User: What surface does this antibody Fv cover on its target, a DUF4258 domain-containing protein from a Gammaproteobacteria bacterium?

Target: MRLTVHARRRMHQRKVTLREVLNVLRRGAFEEAPAPSLKPPGHWTARLADRTGVAVVIGFDPEGRPIVLDVVTVMRGR

Starting design: VH: QVQLQQSGAELMKPGASVKISCKATGYTLTDYDMEWVKQRPGHGLEWIGEINPSRGILNYNEKFKGKATFTADTSSNTAYMQLSSLTSEDSAVYYCARLDNYAGELIDYWGQGTSVTVSS VL: DIKMTQSPSSMYASLGERVTITCKASQDIYKYLSWFQQKPGKSPKTLIYRASNLADGVPSRFSGSGSGQDYSLTISSLEYEDMGIYYCLQNDDIPYTFGSGTKLEIK

In silico complex, binder last:
Amino acid sequence: MRLTVHARRRMHQRKVTLREVLNVLRRGAFEEAPAPSLKPPGHWTARLADRTGVAVVIGFDPEGRPIVLDVVTVMRGR
Amino acid sequence: QVQLQQSGAELMKPGASVKISCKATGYTLTDYDMEWVKQRPGHGLEWIGEINPSRGILNYNEKFKGKATFTADTSSNTAYMQLSSLTSEDSAVYYCARLDNYAGELIDYWGQGTSVTVSS
Amino acid sequence: DIKMTQSPSSMYASLGERVTITCKASQDIYKYLSWFQQKPGKSPKTLIYRASNLADGVPSRFSGSGSGQDYSLTISSLEYEDMGIYYCLQNDDIPYTFGSGTKLEIK
């Protein structure tokens, strides 16, 4: 798992901890199922959320060896 | 259907304080962030800051710390900004605007603006 | 603070003309850039968000592009109702910052 520069900024601005991000990745449900992205080609994106109201957008290469999750941004849910 | 209705124009004396309201209709205030923006002729648009009403998370532009204070009243579905120690530099139109961070950081609705005039 | 350099500050264009307005950020803003239109006496209206996404109800003649530090708004065929002032905004890092505006007038 890697954090983008933007994701780190949103974590600070929205008071989301690394532990909260990891919990969403482990135990969260998809709000948006994984789908192909055009940028970069061959990458997929998804959105996961947990019941605490934290949501995380990830990007990844499904053919990666290993598969690495990029955390693109974080949100406080509704 | 979604609307942000701001309080009316204010004519104020130097040193006073003013509280601008932003009433949300058509959605629940705590589901979105609220942005506050200043517009003064010759100075363009300035971001004052934002409030997340559900968690009480505040982010102020450092330039406006001590000047602006954000609050929200969930029972009336209304956000507020208070400006303190008014000077002529505070004469401007002030907007509230809704931010949808789920929609890719979309500012989708703006209030109509509140004009504040501080007499010299 | 991230500085947004918007150009031109004003311009005249003819009906049907292709119009391009640019914003340059002082650092990478990861496409967290919006475009707004403001008509006299009105509040701003969002045209584009996240660099290239058209906001609901905005005519398809408007488009946005860019990445990194360099962004543009294009009107493919100018219409009379497009007159007004255009602003960009970065909302990647606080404080969020606006460009200085572009006044668009029709000859």

Advisor: It covers a strongly basic surface, including the target's helical H6, R9, R10, Q13 and R14, strand residues R47 and M75, and a tail ending in R78. Numbering runs sequentially along each chain. Every structure and outcome here is a prediction, with no binding measurement behind it.

User: The starting design is our reference. Light Y30 rests on target V5, and light D93 forms a salt bridge with target R9. Can light Y30->G/D93->E be regarded as beneficial?

Advisor: No, it is predicted to be inconsequential, so the reference stays. Glycine gives up the V5 contact, while glutamate keeps the charge and the bridge to R9. Target Q13 trades a hydrogen bond with light D92 for one with heavy E50.

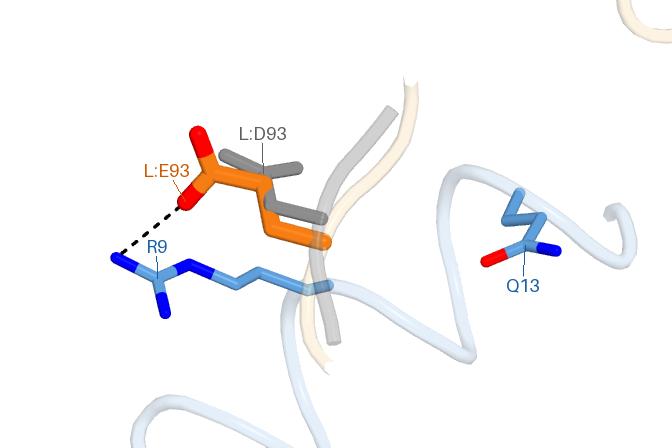
Light D93->E beside target R9 and Q13, with the old side chain gray, the new one orange and target residues blue. In every panel, a dashed line is a polar contact in that particular model; the text counts only contacts that most of the models share.

User: Heavy D31 grazes target R78. Heavy Y102 lies against target R47, A55, M75 and G77, and light K31 sits near target K39. Is heavy D31->Y/Y102->K with light K31->W bad news for binding?

Advisor: No, the prediction is good news, and this becomes the reference. Heavy Y31 leans on target R78, although heavy D100 loses its bridge there. Heavy K102 forms a salt bridge with target E31, keeping the M75 contact and a backbone hydrogen bond to R47. Light W31 lies against target K39, which gains bonds from light R50 and N53. Adding a charge pair and removing a repulsion probably help, but no replacement can be credited alone.

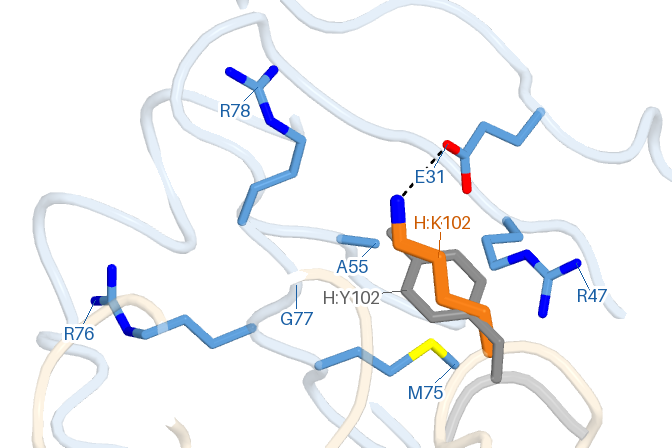
Heavy Y102->K among target E31, R47, M75 and G77.

User: Light S52 and N53 hydrogen-bond to target K39. Light D92 bridges to target R9 and bonds to H6, R10 and Q13. Does light S52->L/N53->Q/D92->Y leave binding increased, decreased or unchanged?

Advisor: Greatly decreased in the prediction, with no reliable binding pose. Losing the aspartate's charge is a plausible cause, though leucine also cannot make the serine's side-chain hydrogen bond.

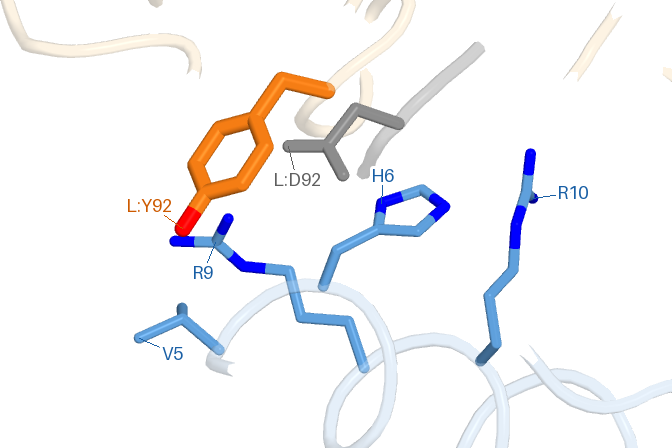
Light D92->Y with target V5, H6, R9 and R10.

User: Heavy E105 pairs with target R10 and R14, and light D93 with target R9. Can heavy E105->K with light D93->Y be considered beneficial?

Advisor: No, it is predicted to be highly detrimental, and the antibody cannot be placed with confidence. Two acids leave an arginine-rich helix, and the incoming lysine would probably be repelled.

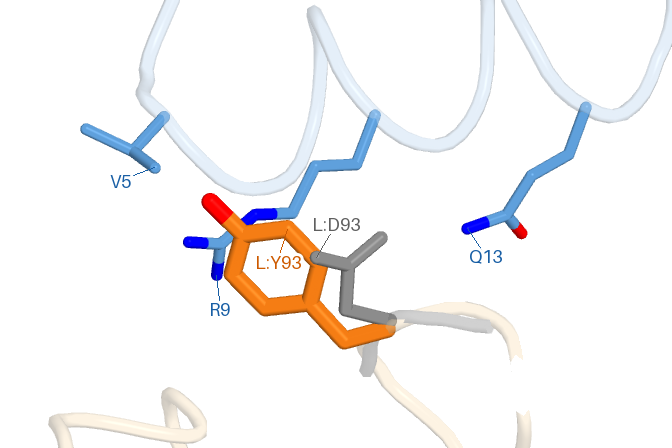
Light D93->Y laid onto the reference pose, near target V5, R9 and Q13.

User: Heavy N59 bonds to the backbone of target Q13, while light Y32 rests on target H6 and hydrogen-bonds to it. Is heavy N59->G with light Y32->R bad news?

Advisor: Yes, very bad news for predicted binding, leaving the pose uncertain. Glycine has no side chain to offer, and arginine puts a positive charge beside a basic helix in place of a ring. Either could be responsible.

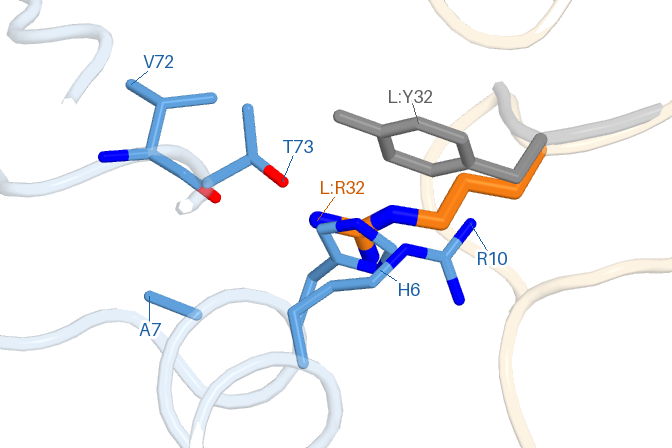
Light Y32->R laid onto the reference pose, near target H6, R10 and V72.

User: Heavy R55 bonds to the backbone of target T52 and lies against the like-charged R76. Light D92 holds target H6 and R9. Classify the effect of heavy R55->Q with light D92->W.

Advisor: Predicted binding is sharply decreased, and no dependable complex emerges. Any relief of repulsion near R76 seems outweighed, perhaps because bulky tryptophan cannot reproduce the aspartate's polar contacts.

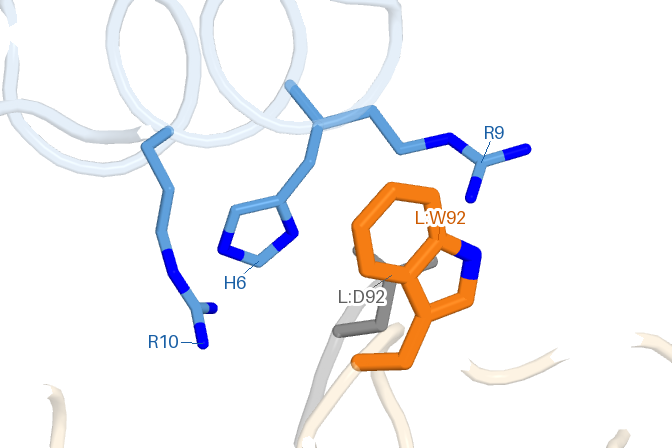
Light D92->W with target H6, R9 and R10.

User: Heavy N101 touches target R14 and M75, light W31 touches target K39, and light Y32 bonds to target H6. Is heavy N101->G with light W31->K/Y32->S beneficial?

Advisor: No, it is computed to be strongly detrimental, without a trustworthy pose. This trial likely strips packing from both chains while restoring the repulsion at K39.

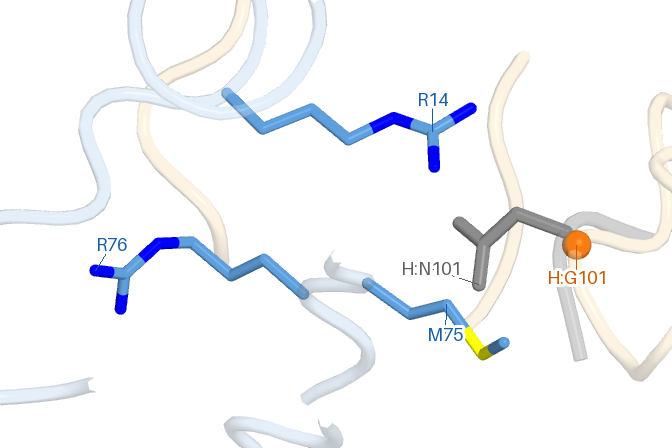
Heavy N101->G laid onto the reference pose, near target R14, M75 and R76.

User: Heavy S54 sits against target R78, and light S52 hydrogen-bonds to target K39. Is heavy S54->E with light S52->T bad news?

Advisor: No, it is good news for predicted binding, and both replacements enter the reference. Light T52 keeps the bond and adds packing against K39, plausibly through its extra methyl group. Heavy E54 only brushes R78, though its charge may suit the basic tail. Heavy N101 and K102 also gain bonds to the backbone of target R76 and G77, respectively, so the source of the gain is unresolved.

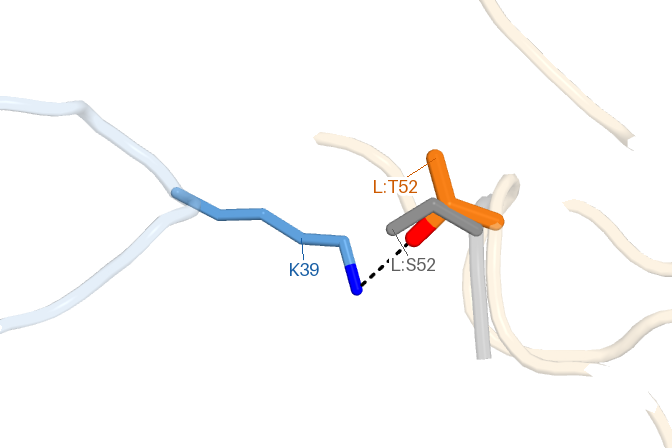
Light S52->T beside target K39.

User: Heavy D33 scarcely reaches target R14, and light N91 bonds through its backbone to target R10. Does heavy D33->Y with light N91->A increase binding, decrease it or leave it unchanged?

Advisor: It decreases modelled binding. Light A91 keeps the backbone bond. Heavy Y33 settles against target R14 and heavy E50 gains a bridge to it, but heavy N101 loses its packing there. Heavy K102 also loses its bond to target G77. The new ring may displace useful neighbours, although these mixed changes give no clear explanation.

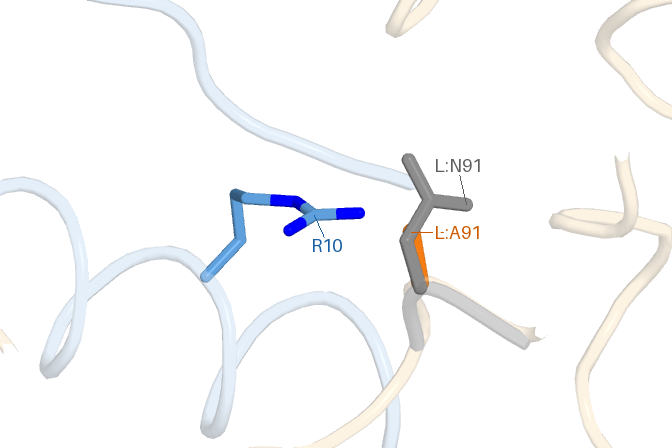
Light N91->A beside target R10.

User: Heavy E105 bridges target R10 and R14, and light I94 rests on target Q13. Can heavy E105->Q with light I94->L be regarded as beneficial?

Advisor: No, the predicted harm is large, and the pose is unresolved. Glutamine has nearly the shape of glutamate, which suggests that the charge matters, though leucine's different branching may contribute.

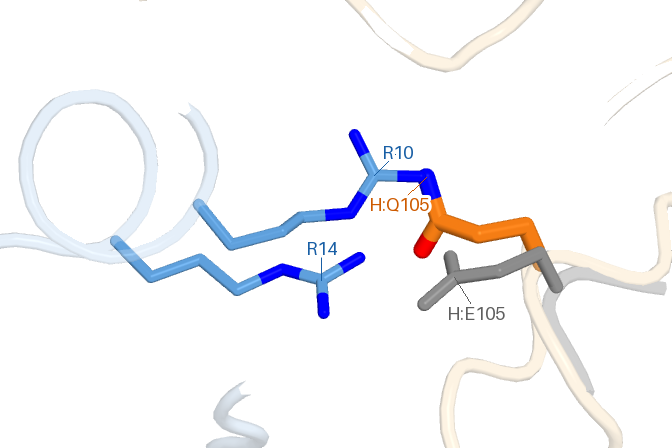
Heavy E105->Q laid onto the reference pose, near target R10 and R14.

User: Heavy N101 contacts target R14, M75 and the R76 backbone, while light D93 pairs with target R9. Is heavy N101->D with light D93->N bad news?

Advisor: No, it is predicted to be good news, and the pair joins the reference. Heavy D101 keeps those contacts, adding a salt bridge to target R14 and a bond to the G77 backbone. Light N93 still touches target R9 but gives up the bridge. Elsewhere, heavy Y31 gains a backbone bond with target R78, and heavy E50 bonds to target Q13. An acid may be worth more at heavy 101 than at light 93, though neither replacement is seen alone.

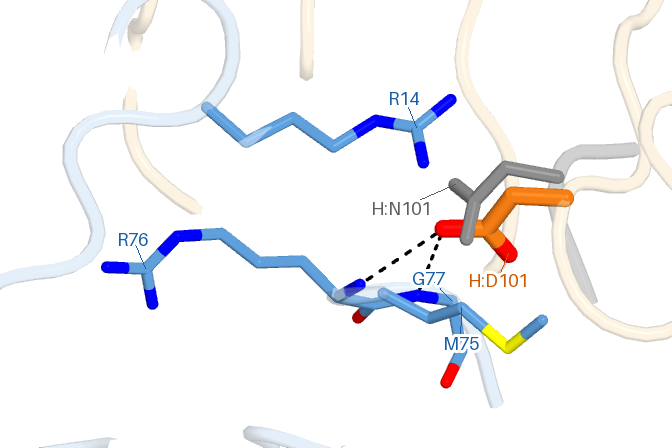
Heavy N101->D with target R14, M75, R76 and G77.

User: Heavy E50 now bonds to target Q13, and light D92 still engages target H6, R9 and R10. Classify the effect of heavy E50->V with light D92->N.

Advisor: Expected binding is greatly decreased, with no convincing pose. Asparagine preserves size but cannot form the R9 salt bridge, and valine cannot make the Q13 bond. Removing two acids probably suits this basic surface poorly.

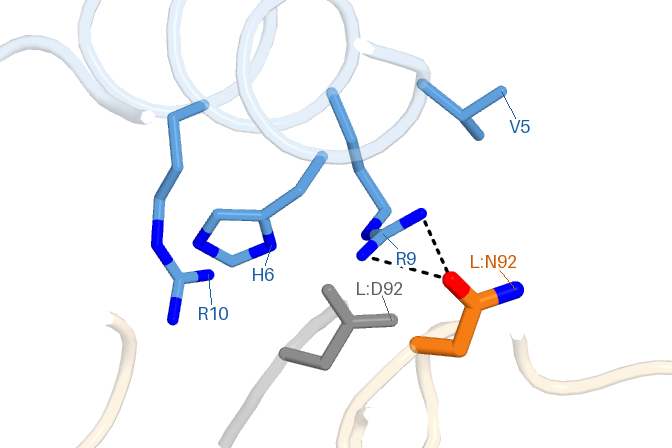
Light D92->N with target V5, H6, R9 and R10.

User: Light Y32 touches and bonds to target H6, and light N93 lies against target R9. Is light Y32->Q/N93->Y beneficial?

Advisor: No, it is predicted to be very detrimental, and the antibody's placement is uncertain. Glutamine can hydrogen-bond but, like arginine and serine, lacks the ring that H6 may favor. Tyrosine could also be too large at light 93.

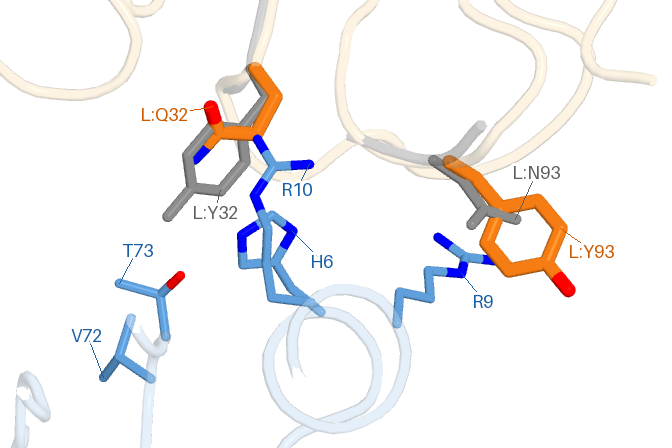
Light Y32->Q/N93->Y laid onto the reference pose, near target H6, R9 and R10.

User: Heavy K102 bridges to target E31 and contacts R47, M75 and G77. Light W31 covers target K39 and P40. Is heavy K102->W with light W31->Q bad news?

Advisor: Yes, computed binding is far worse, with no reliable arrangement. The starting design accommodates a ring at heavy 102, so the cause may be tryptophan's greater bulk, or losing the salt bridge and the light chain's packing together.

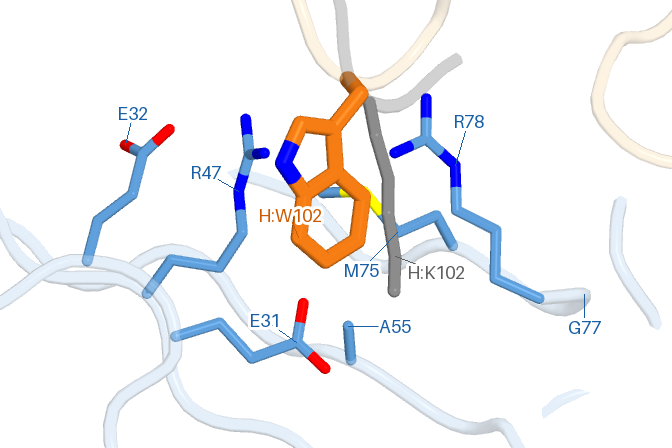
Heavy K102->W among target E31, R47, M75 and G77.

User: Light Y30 lies against target V5 and H6, and light R50 makes a backbone bond to target K39. How would you classify light Y30->L/R50->G?

Advisor: Predicted binding is greatly decreased. Leucine touches H6 but not V5, and glycine keeps the backbone bond. Light N53 loses its bond to target K39, while target R9 loses a bond from light Q27 and packing from light D92. The loops may shift, but the contacts hardly explain so large a drop. Since glycine at light 30 is tolerated in an earlier trial, losing light R50 is the likelier cause.

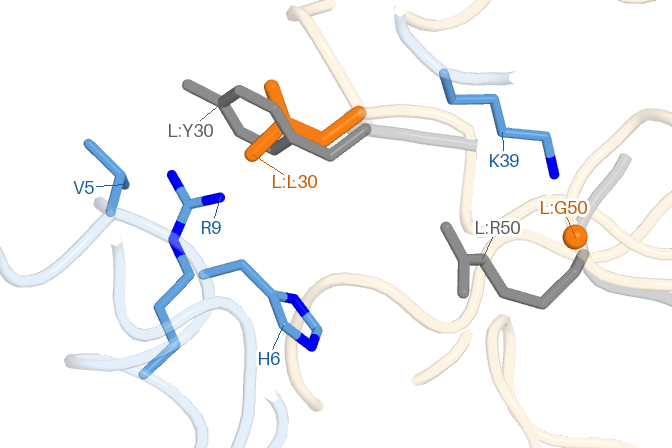
Light Y30->L/R50->G with target V5, H6, R9 and K39.

User: In the reference, heavy E54 now bridges to target R78, heavy R55 bonds to the backbone of target T52, and light D92 holds target H6 and R9. Can heavy E54->D/R55->D with light D92->Y be regarded as beneficial?

Advisor: No, it is predicted to be severely detrimental, and no credible pose results. Extra negative charge on the heavy chain apparently cannot make up for losing light D92, and the shorter heavy side chains may also miss their partners.

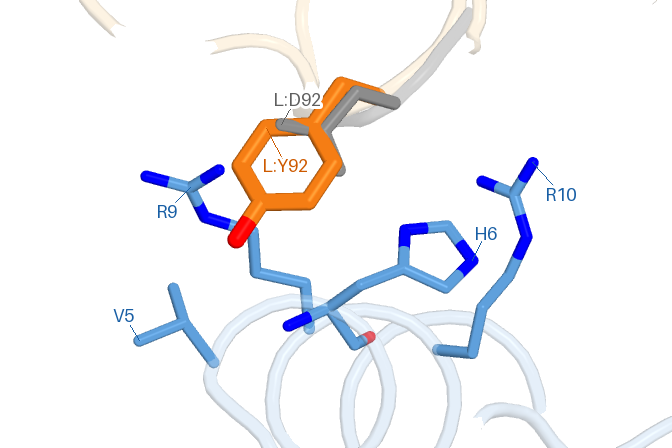
Light D92->Y laid onto the reference pose, near target V5, H6, R9 and R10.

User: Which design is best overall?

Advisor: The one carrying heavy D31->Y/S54->E/N101->D/Y102->K and light K31->W/S52->T/D93->N. It is predicted to bind far better than the start, with a confidently modelled interface.

Final design: VH: QVQLQQSGAELMKPGASVKISCKATGYTLTYYDMEWVKQRPGHGLEWIGEINPERGILNYNEKFKGKATFTADTSSNTAYMQLSSLTSEDSAVYYCARLDDKAGELIDYWGQGTSVTVSS VL: DIKMTQSPSSMYASLGERVTITCKASQDIYWYLSWFQQKPGKSPKTLIYRATNLADGVPSRFSGSGSGQDYSLTISSLEYEDMGIYYCLQNDNIPYTFGSGTKLEIK

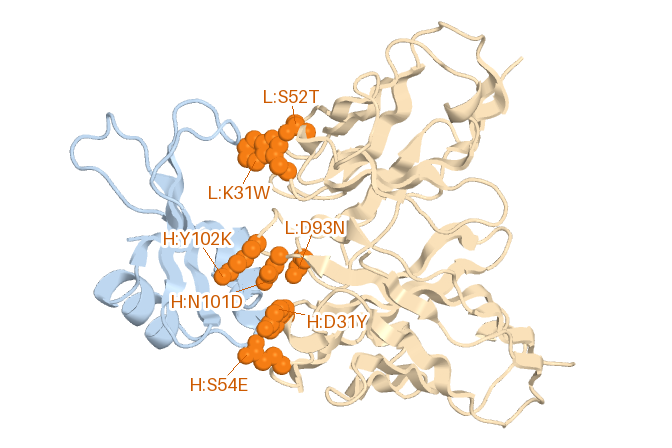
The whole final complex, with the target pale blue, the binder pale orange and side chains that differ from the start as orange spheres.

User: What does this target want from a binder?

Advisor: The predictions favor acids placed against the target's helical arginines: light D92 at R9, heavy E105 at R10 and R14, and heavy D101 at R14. A positive charge suits heavy 102, where lysine reaches target E31. They also favor rings, with light Y32 on target H6, light W31 on target K39 and P40, and heavy Y31 on target R78. Light T52 and N53 offer small polar groups to target K39, and heavy E54 offers an acid to target R78.

Because the replacements come in groups, each preference is an inference. The predictions argue against removing the charge at light 92 or heavy 105, taking the ring from light 32, or cutting light R50 down to glycine. Light 93 appears to accept aspartate, glutamate or asparagine, but tyrosine there is best avoided.